# Pairing a minibinder with a bacterial DUF503 protein

How can a small helical protein cover a surface where greasy and charged side chains lie close together? This site on a bacterial DUF503 domain-containing protein mixes isoleucines and rings, which suit nonpolar partners, with charges that are costly to bury unpaired. All effects on binding described here, like the structures behind them, are computed rather than measured.

Target sequence: MVVGVWRVELHIPYAQNLKEKRSILQSILVKSRNRFNVSIAELDFHDKWQRSVMGVAYVNSDAKKAEDVFTSIRDIFEETGDVIIIREEISFYSLER

Starting binder, 63 residues: MSLKELKEKQKIIYMKSDAIYNKQKNDPDLSKEEDEKLDQKLYDLFMELGEVMQQIKEEEAKQ

Predicted starting complex, target first:
Amino acid sequence: MVVGVWRVELHIPYAQNLKEKRSILQSILVKSRNRFNVSIAELDFHDKWQRSVMGVAYVNSDAKKAEDVFTSIRDIFEETGDVIIIREEISFYSLER
Amino acid sequence: MSLKELKEKQKIIYMKSDAIYNKQKNDPDLSKEEDEKLDQKLYDLFMELGEVMQQIKEEEAKQ
Repeated sequence: MVVGVWRVELHIPYAQNLKEKRSILQSILVKSRNRFNVSIAELDFHDKWQRSVMGVAYVNSDAKKAEDVFTSIRDIFEETGDVIIIREEISFYSLER
Repeated sequence: MSLKELKEKQKIIYMKSDAIYNKQKNDPDLSKEEDEKLDQKLYDLFMELGEVMQQIKEEEAKQ
């Protein structure tokens, strides 16, 4: 079993307050969860409206499937035009039985 | 601008933004006004980064 973890740093250039940031991020969260069976949450910069770190976790039989899901979610992030991905990291963890 | 030059510019932007992040996280005497000025500098850097990343995409597509 493989767990994929994707850490994504975002710039949110048009948010003018925390309420707008939350609305933008919630839209991405909802779309991602509706299309894929992932865990997704904000990990950092909760008090900054133009910055965020999002974390995505996914369990599958192999890393390639996890990469494909993360690629699809990246497209969700980019399709709105509300966020810019400024840095990202993907890690895979295999669990022994 | 060449792909190599664009990637070097990207690295410089990361270095500058990381320095600002470290100051915001680690300076206990940072005023609200100073923090807001640093946020504005980060905004400008991240807008520039977005342009650089788009140019990298375009340059890679030429290959």

Each mutant is made from the best design so far, called the baseline, and compared with it.

## L42E

Leu42, on the binder's second helix, rests against target Arg51. How does a glutamate here look for binding?

Unremarkable, with predicted binding about unchanged, so the baseline stays. Glu42 forms salt bridges with target Lys48 and Arg51, and binder Phe46 reaches Arg51. However, binder Tyr21 and Gln24 lose Arg51, and binder Lys25 loses its bridge to target Asp44. The gains and losses may cancel.

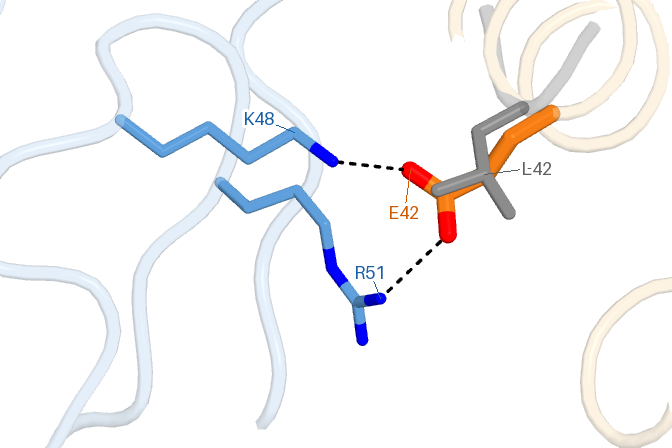
L42E beside target Lys48 and Arg51, with the old side chain gray, the new one orange and target residues blue. In every panel, a dashed line is a polar contact in that particular model; the text goes by what most predictions agree on, which may be fewer bonds.

## L49F

Binder Leu49, on the second helix, touches target Ile86. Is binding tighter or looser with phenylalanine?

Looser, by prediction, and leucine stays. The mutant has no reliably modelled placement, so its contacts are unknown. The larger, rigid ring may fit poorly against Ile86.

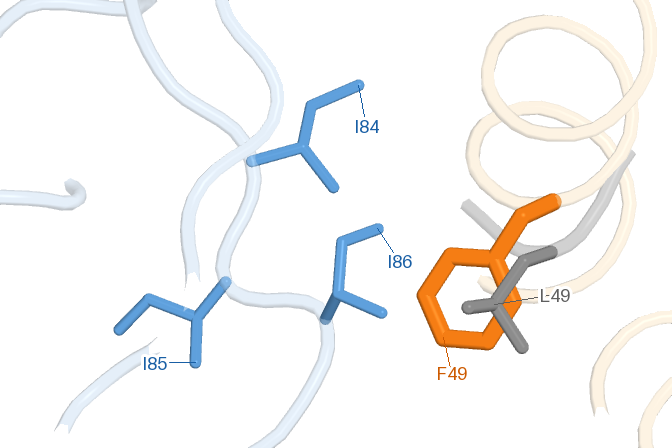
L49F with target Ile84, Ile85 and Ile86.

## M53K

Met53, on the binder's second helix, only grazes target Ile85. Would a lysine mutant bind more weakly than the baseline, or more strongly?

Probably neither; the predictions are roughly equal, and the edit is not kept. Lys53 hydrogen-bonds to the backbone of Ile85, and binder Tyr43 to that of target Pro13, while binder Lys25 leaves target Phe45. The new bonds may do little more than replace bonds to water.

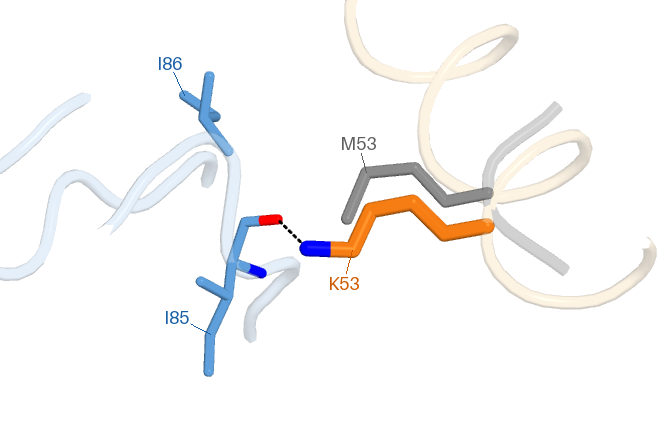
M53K with target Ile85 and Ile86.

## Y21Q

Tyr21, on the binder's first helix, lies against target Phe45 and Arg51. How does glutamine look in its place?

Very promising: predicted binding improves greatly, and this mutant becomes the baseline. Gln21 hydrogen-bonds to Arg51, which also gains contact with binder Phe46. A slimmer polar side chain may let the arginine settle better against both helices.

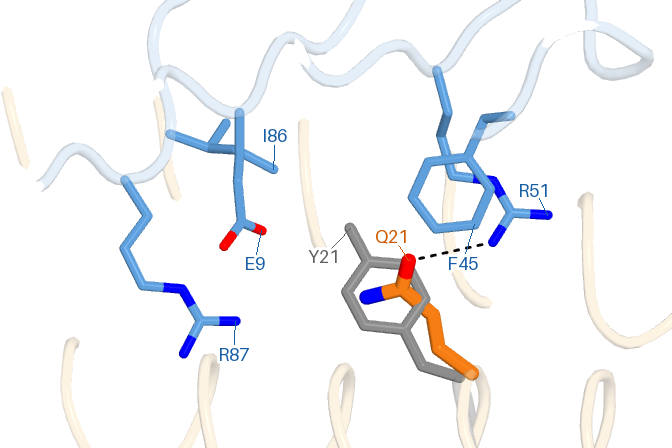
Y21Q with target Glu9, Phe45, Arg51, Ile86 and Arg87.

## F46N

Binder Phe46, on the second helix, now contacts target His11, Arg51 and Ile86. Tighter or looser binding after a change to asparagine?

Far looser, the prediction says, so Phe46 stays. No dependable bound arrangement emerges. A small polar amide probably cannot replace a ring that spans these target side chains.

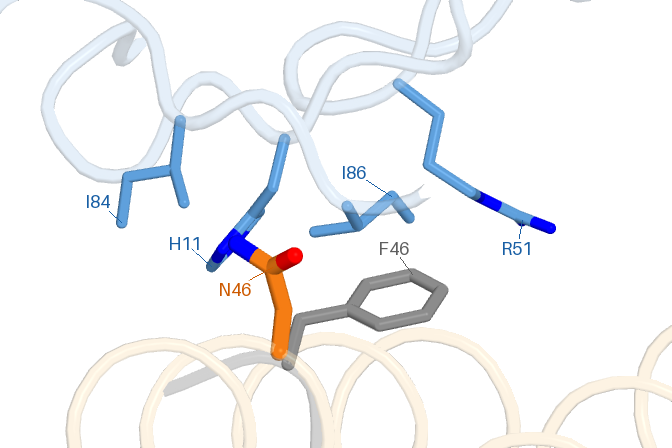
F46N laid onto the earlier design's pose, with target His11, Arg51, Ile84 and Ile86.

## Y14W

Tyr14, on the binder's first helix, hydrogen-bonds to the backbone of target Ile86 and leans on target Arg87. Would a tryptophan mutant be a weaker or stronger binder?

Stronger, according to the prediction, and Y14W joins Y21Q in the baseline. Trp14 keeps both interactions, although binder Asp18 now sits near the like charge of target Glu9. The contacts alone do not explain the gain; perhaps the broader ring covers Arg87 better.

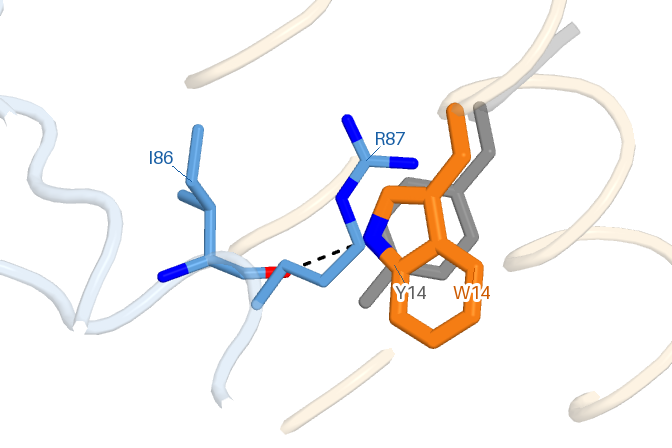
Y14W with target Ile86 and Arg87.

## Y43L

Binder Tyr43, on the second helix, nestles against target His11, Pro13 and Gln50. What is the outlook for leucine here?

Very poor; predicted binding deteriorates sharply, and tyrosine stays. The mutant cannot be placed on the target with confidence. Leucine is hydrophobic, but this patch may need a flat ring or a polar group, and it has neither.

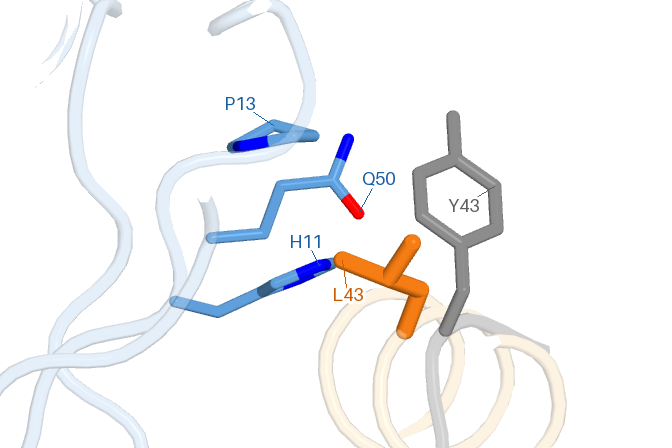
Y43L laid onto the earlier design's pose, with target His11, Pro13 and Gln50.

## Q24D

Gln24, on the binder's first helix, hydrogen-bonds to target Arg51. Does aspartate tighten or loosen binding?

It loosens predicted binding greatly and is dropped. The binder adopts a different pose, in which Asp24 has no lasting target contact. Although its charge complements arginine, aspartate may be too short to reach as glutamine does.

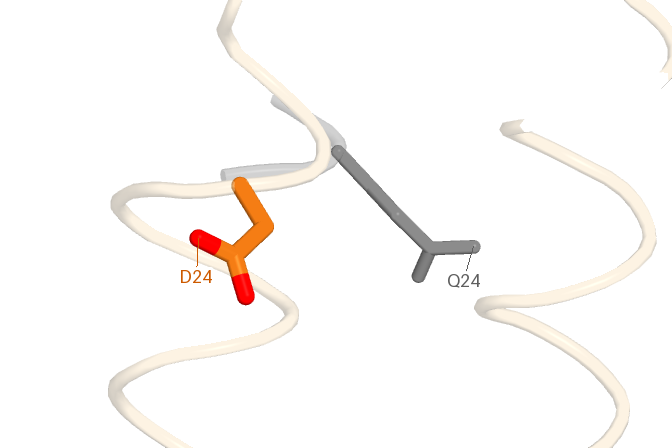
Q24D with the old binder laid onto the new pose and no target residue close enough to draw.

## F46Y

The ring of binder Phe46 meets target His11, Arg51 and Ile86. Would a tyrosine mutant, with its added hydroxyl, bind more weakly or more strongly?

More weakly, as modelled, so the baseline holds. Tyr46 keeps the same partners, but binder Gln21 loses its hydrogen bond to Arg51, and binder Met47 loses contact with target Pro13. Together with F46N, this suggests a preference for a wholly nonpolar ring.

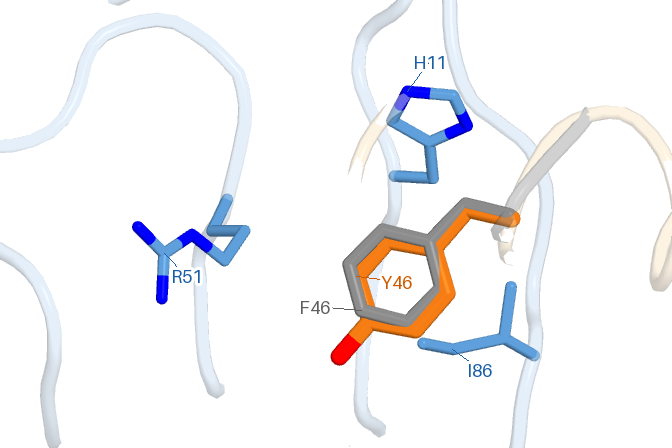
F46Y with target His11, Arg51 and Ile86.

## G50H

Gly50, on the binder's second helix, hardly reaches target Ile84. How does histidine look for binding?

Promising: computed binding improves, and G50H is carried forward. His50 packs against Ile84, though binder Met47 loses contact with target Pro13. The ring probably fills space that glycine leaves empty, and replacing glycine may also steady the helix.

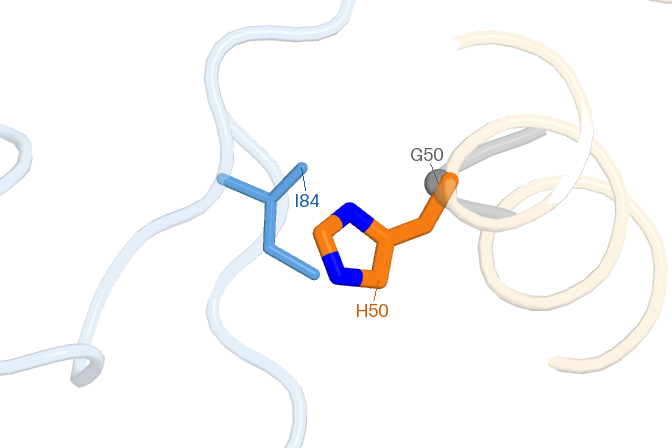
G50H with target Ile84.

## Q10R

Binder Gln10, on the first helix, makes no consistent contact with the target. Tighter or looser with arginine?

Neither, really: predicted binding is about the same, and glutamine stays. Arg10 finds no regular partner either, presumably because this position lies outside the interface.

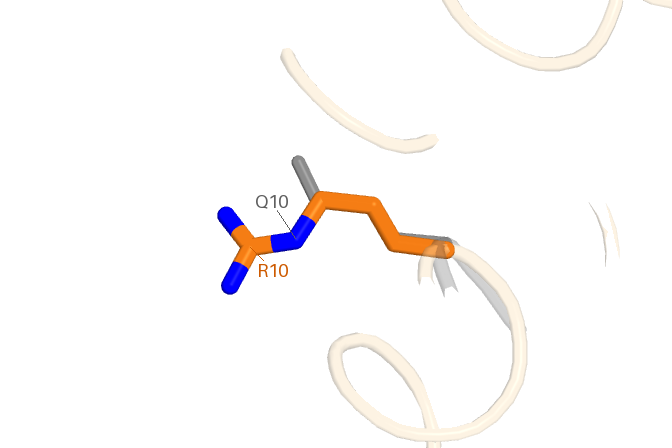
Q10R, with no target residue near enough to draw.

## M47E

Met47, on the binder's second helix, sits against target His11. Would a glutamate mutant be weaker than the baseline, or stronger?

Much weaker in predicted binding, so methionine remains. Glu47 only brushes His11, and binder Tyr43 loses target Pro13. Binder Asp39 gains packing against target Lys48, and binder Asp18 no longer sits near target Glu9, but these shifts do not compensate. A charge probably suits this spot less than nonpolar packing does.

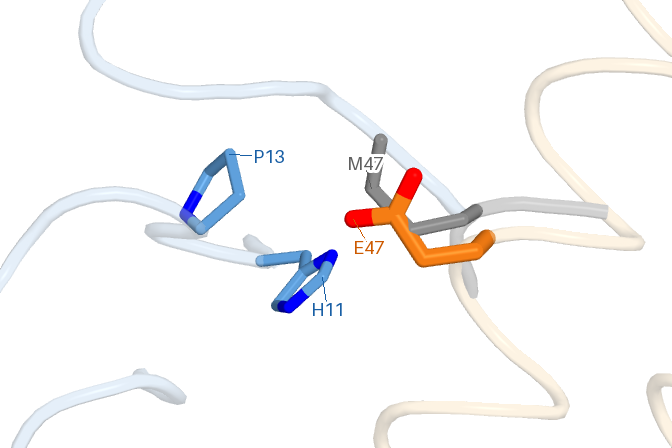
M47E with target His11 and Pro13.

## D39E

In the baseline, binder Asp39 on the second helix forms salt bridges with target Lys48 and Arg51. How does the longer glutamate look?

Poor; modelled binding deteriorates, and aspartate stays. Glu39 keeps the bridge to Arg51 but loses Lys48. The extra methylene likely moves the charge away from where it can serve both.

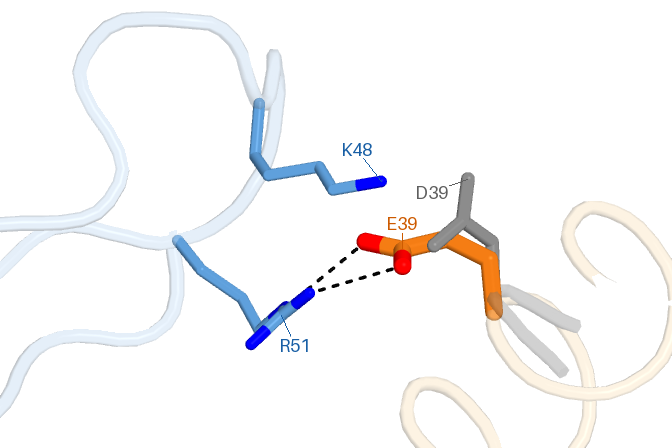
D39E with target Lys48 and Arg51.

## Y43H

Binder Tyr43 now rests on target His11 and Pro13. Is binding tighter or looser with histidine?

Neither, to judge by the prediction, and the baseline is unchanged. His43 keeps both contacts and adds a hydrogen bond to target Gln50. Set beside Y43L, this suggests that a flat ring with a polar group is what suits the position.

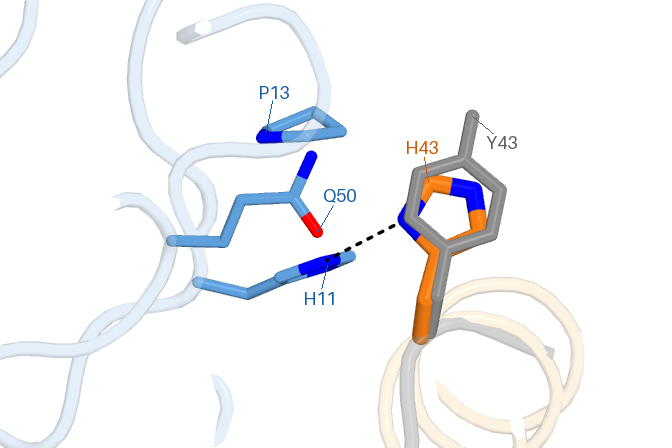
Y43H with target His11, Pro13 and Gln50.

## M53L

In the current baseline, binder Met53 lies against target Ile86. Would a leucine mutant bind more weakly or more strongly?

Probably neither; computed binding is roughly equal, and methionine stays. Leu53 merely skims target Ile85 and Ile86, which suggests that close packing here contributes little.

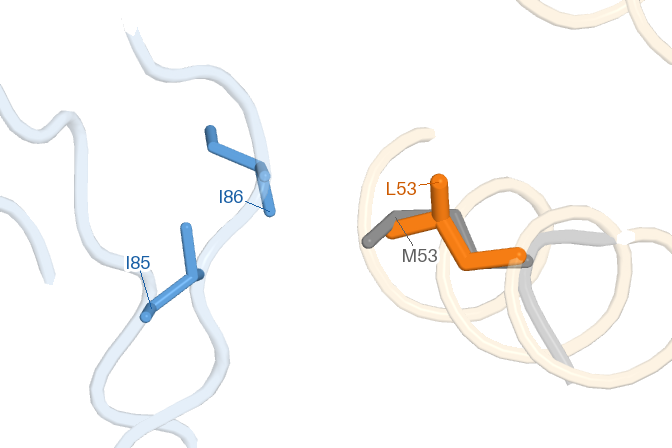
M53L with target Ile85 and Ile86.

## M53R

This edit replaces the same binder Met53, packed against target Ile86, with arginine. How does that look for binding?

Unremarkable, with predicted binding about level, so the edit is not kept. Arg53 retains Ile86, hydrogen-bonds to the backbone of target Ile85 and forms a salt bridge with target Glu88. As with lysine, the cost of shedding water and fixing a flexible chain may offset the new bonds.

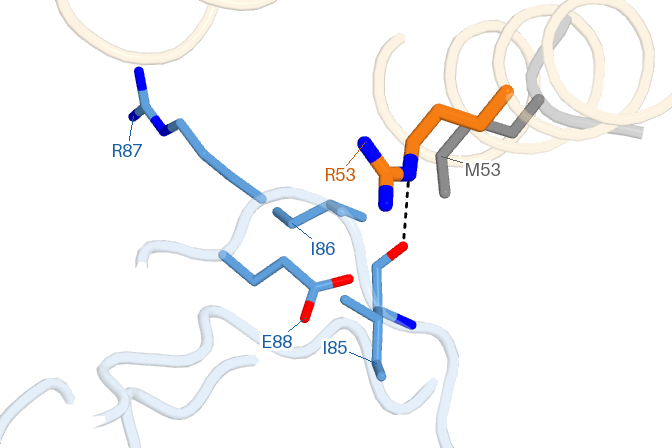
M53R with target Ile85, Ile86, Arg87 and Glu88.

## What this target wants

The best design carries Y14W, Y21Q and G50H. It is predicted to bind far better than the starting binder, and its interface is modelled with confidence.

Final sequence: MSLKELKEKQKIIWMKSDAIQNKQKNDPDLSKEEDEKLDQKLYDLFMELHEVMQQIKEEEAKQ

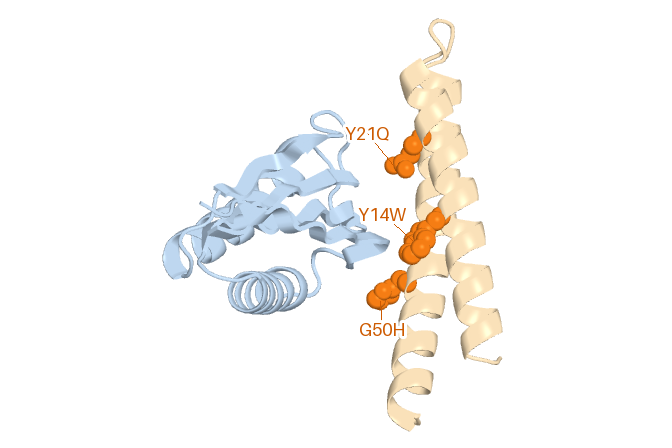
The whole final complex, with the target pale blue, the binder pale orange and side chains that differ from the start as orange spheres.

On the binder's first helix, the predictions favor tryptophan at 14, lying on target Arg87 and bonding to the backbone of target Ile86, and glutamines at 21 and 24, bonding to target Arg51. Binder Asp18 and Lys25, along with Asp35 on the second helix, pair with target Arg87, Asp44 and Lys48 respectively, though no edit tests them directly.

On the second helix, the predictions favor aspartate at 39 between target Lys48 and Arg51, tyrosine or histidine at 43, and histidine at 50 against target Ile84. Binder Phe46, Met47 and Leu49 supply nonpolar cover across target His11 and Ile86. Binder positions 10, 42 and 53 tolerate the edits tried, with no clear gain even from new salt bridges.

The predictions argue against removing the ring at binder position 43, adding polarity at 46 or negative charge at 24 or 47, lengthening the acid at 39, and placing a bulky ring at 49.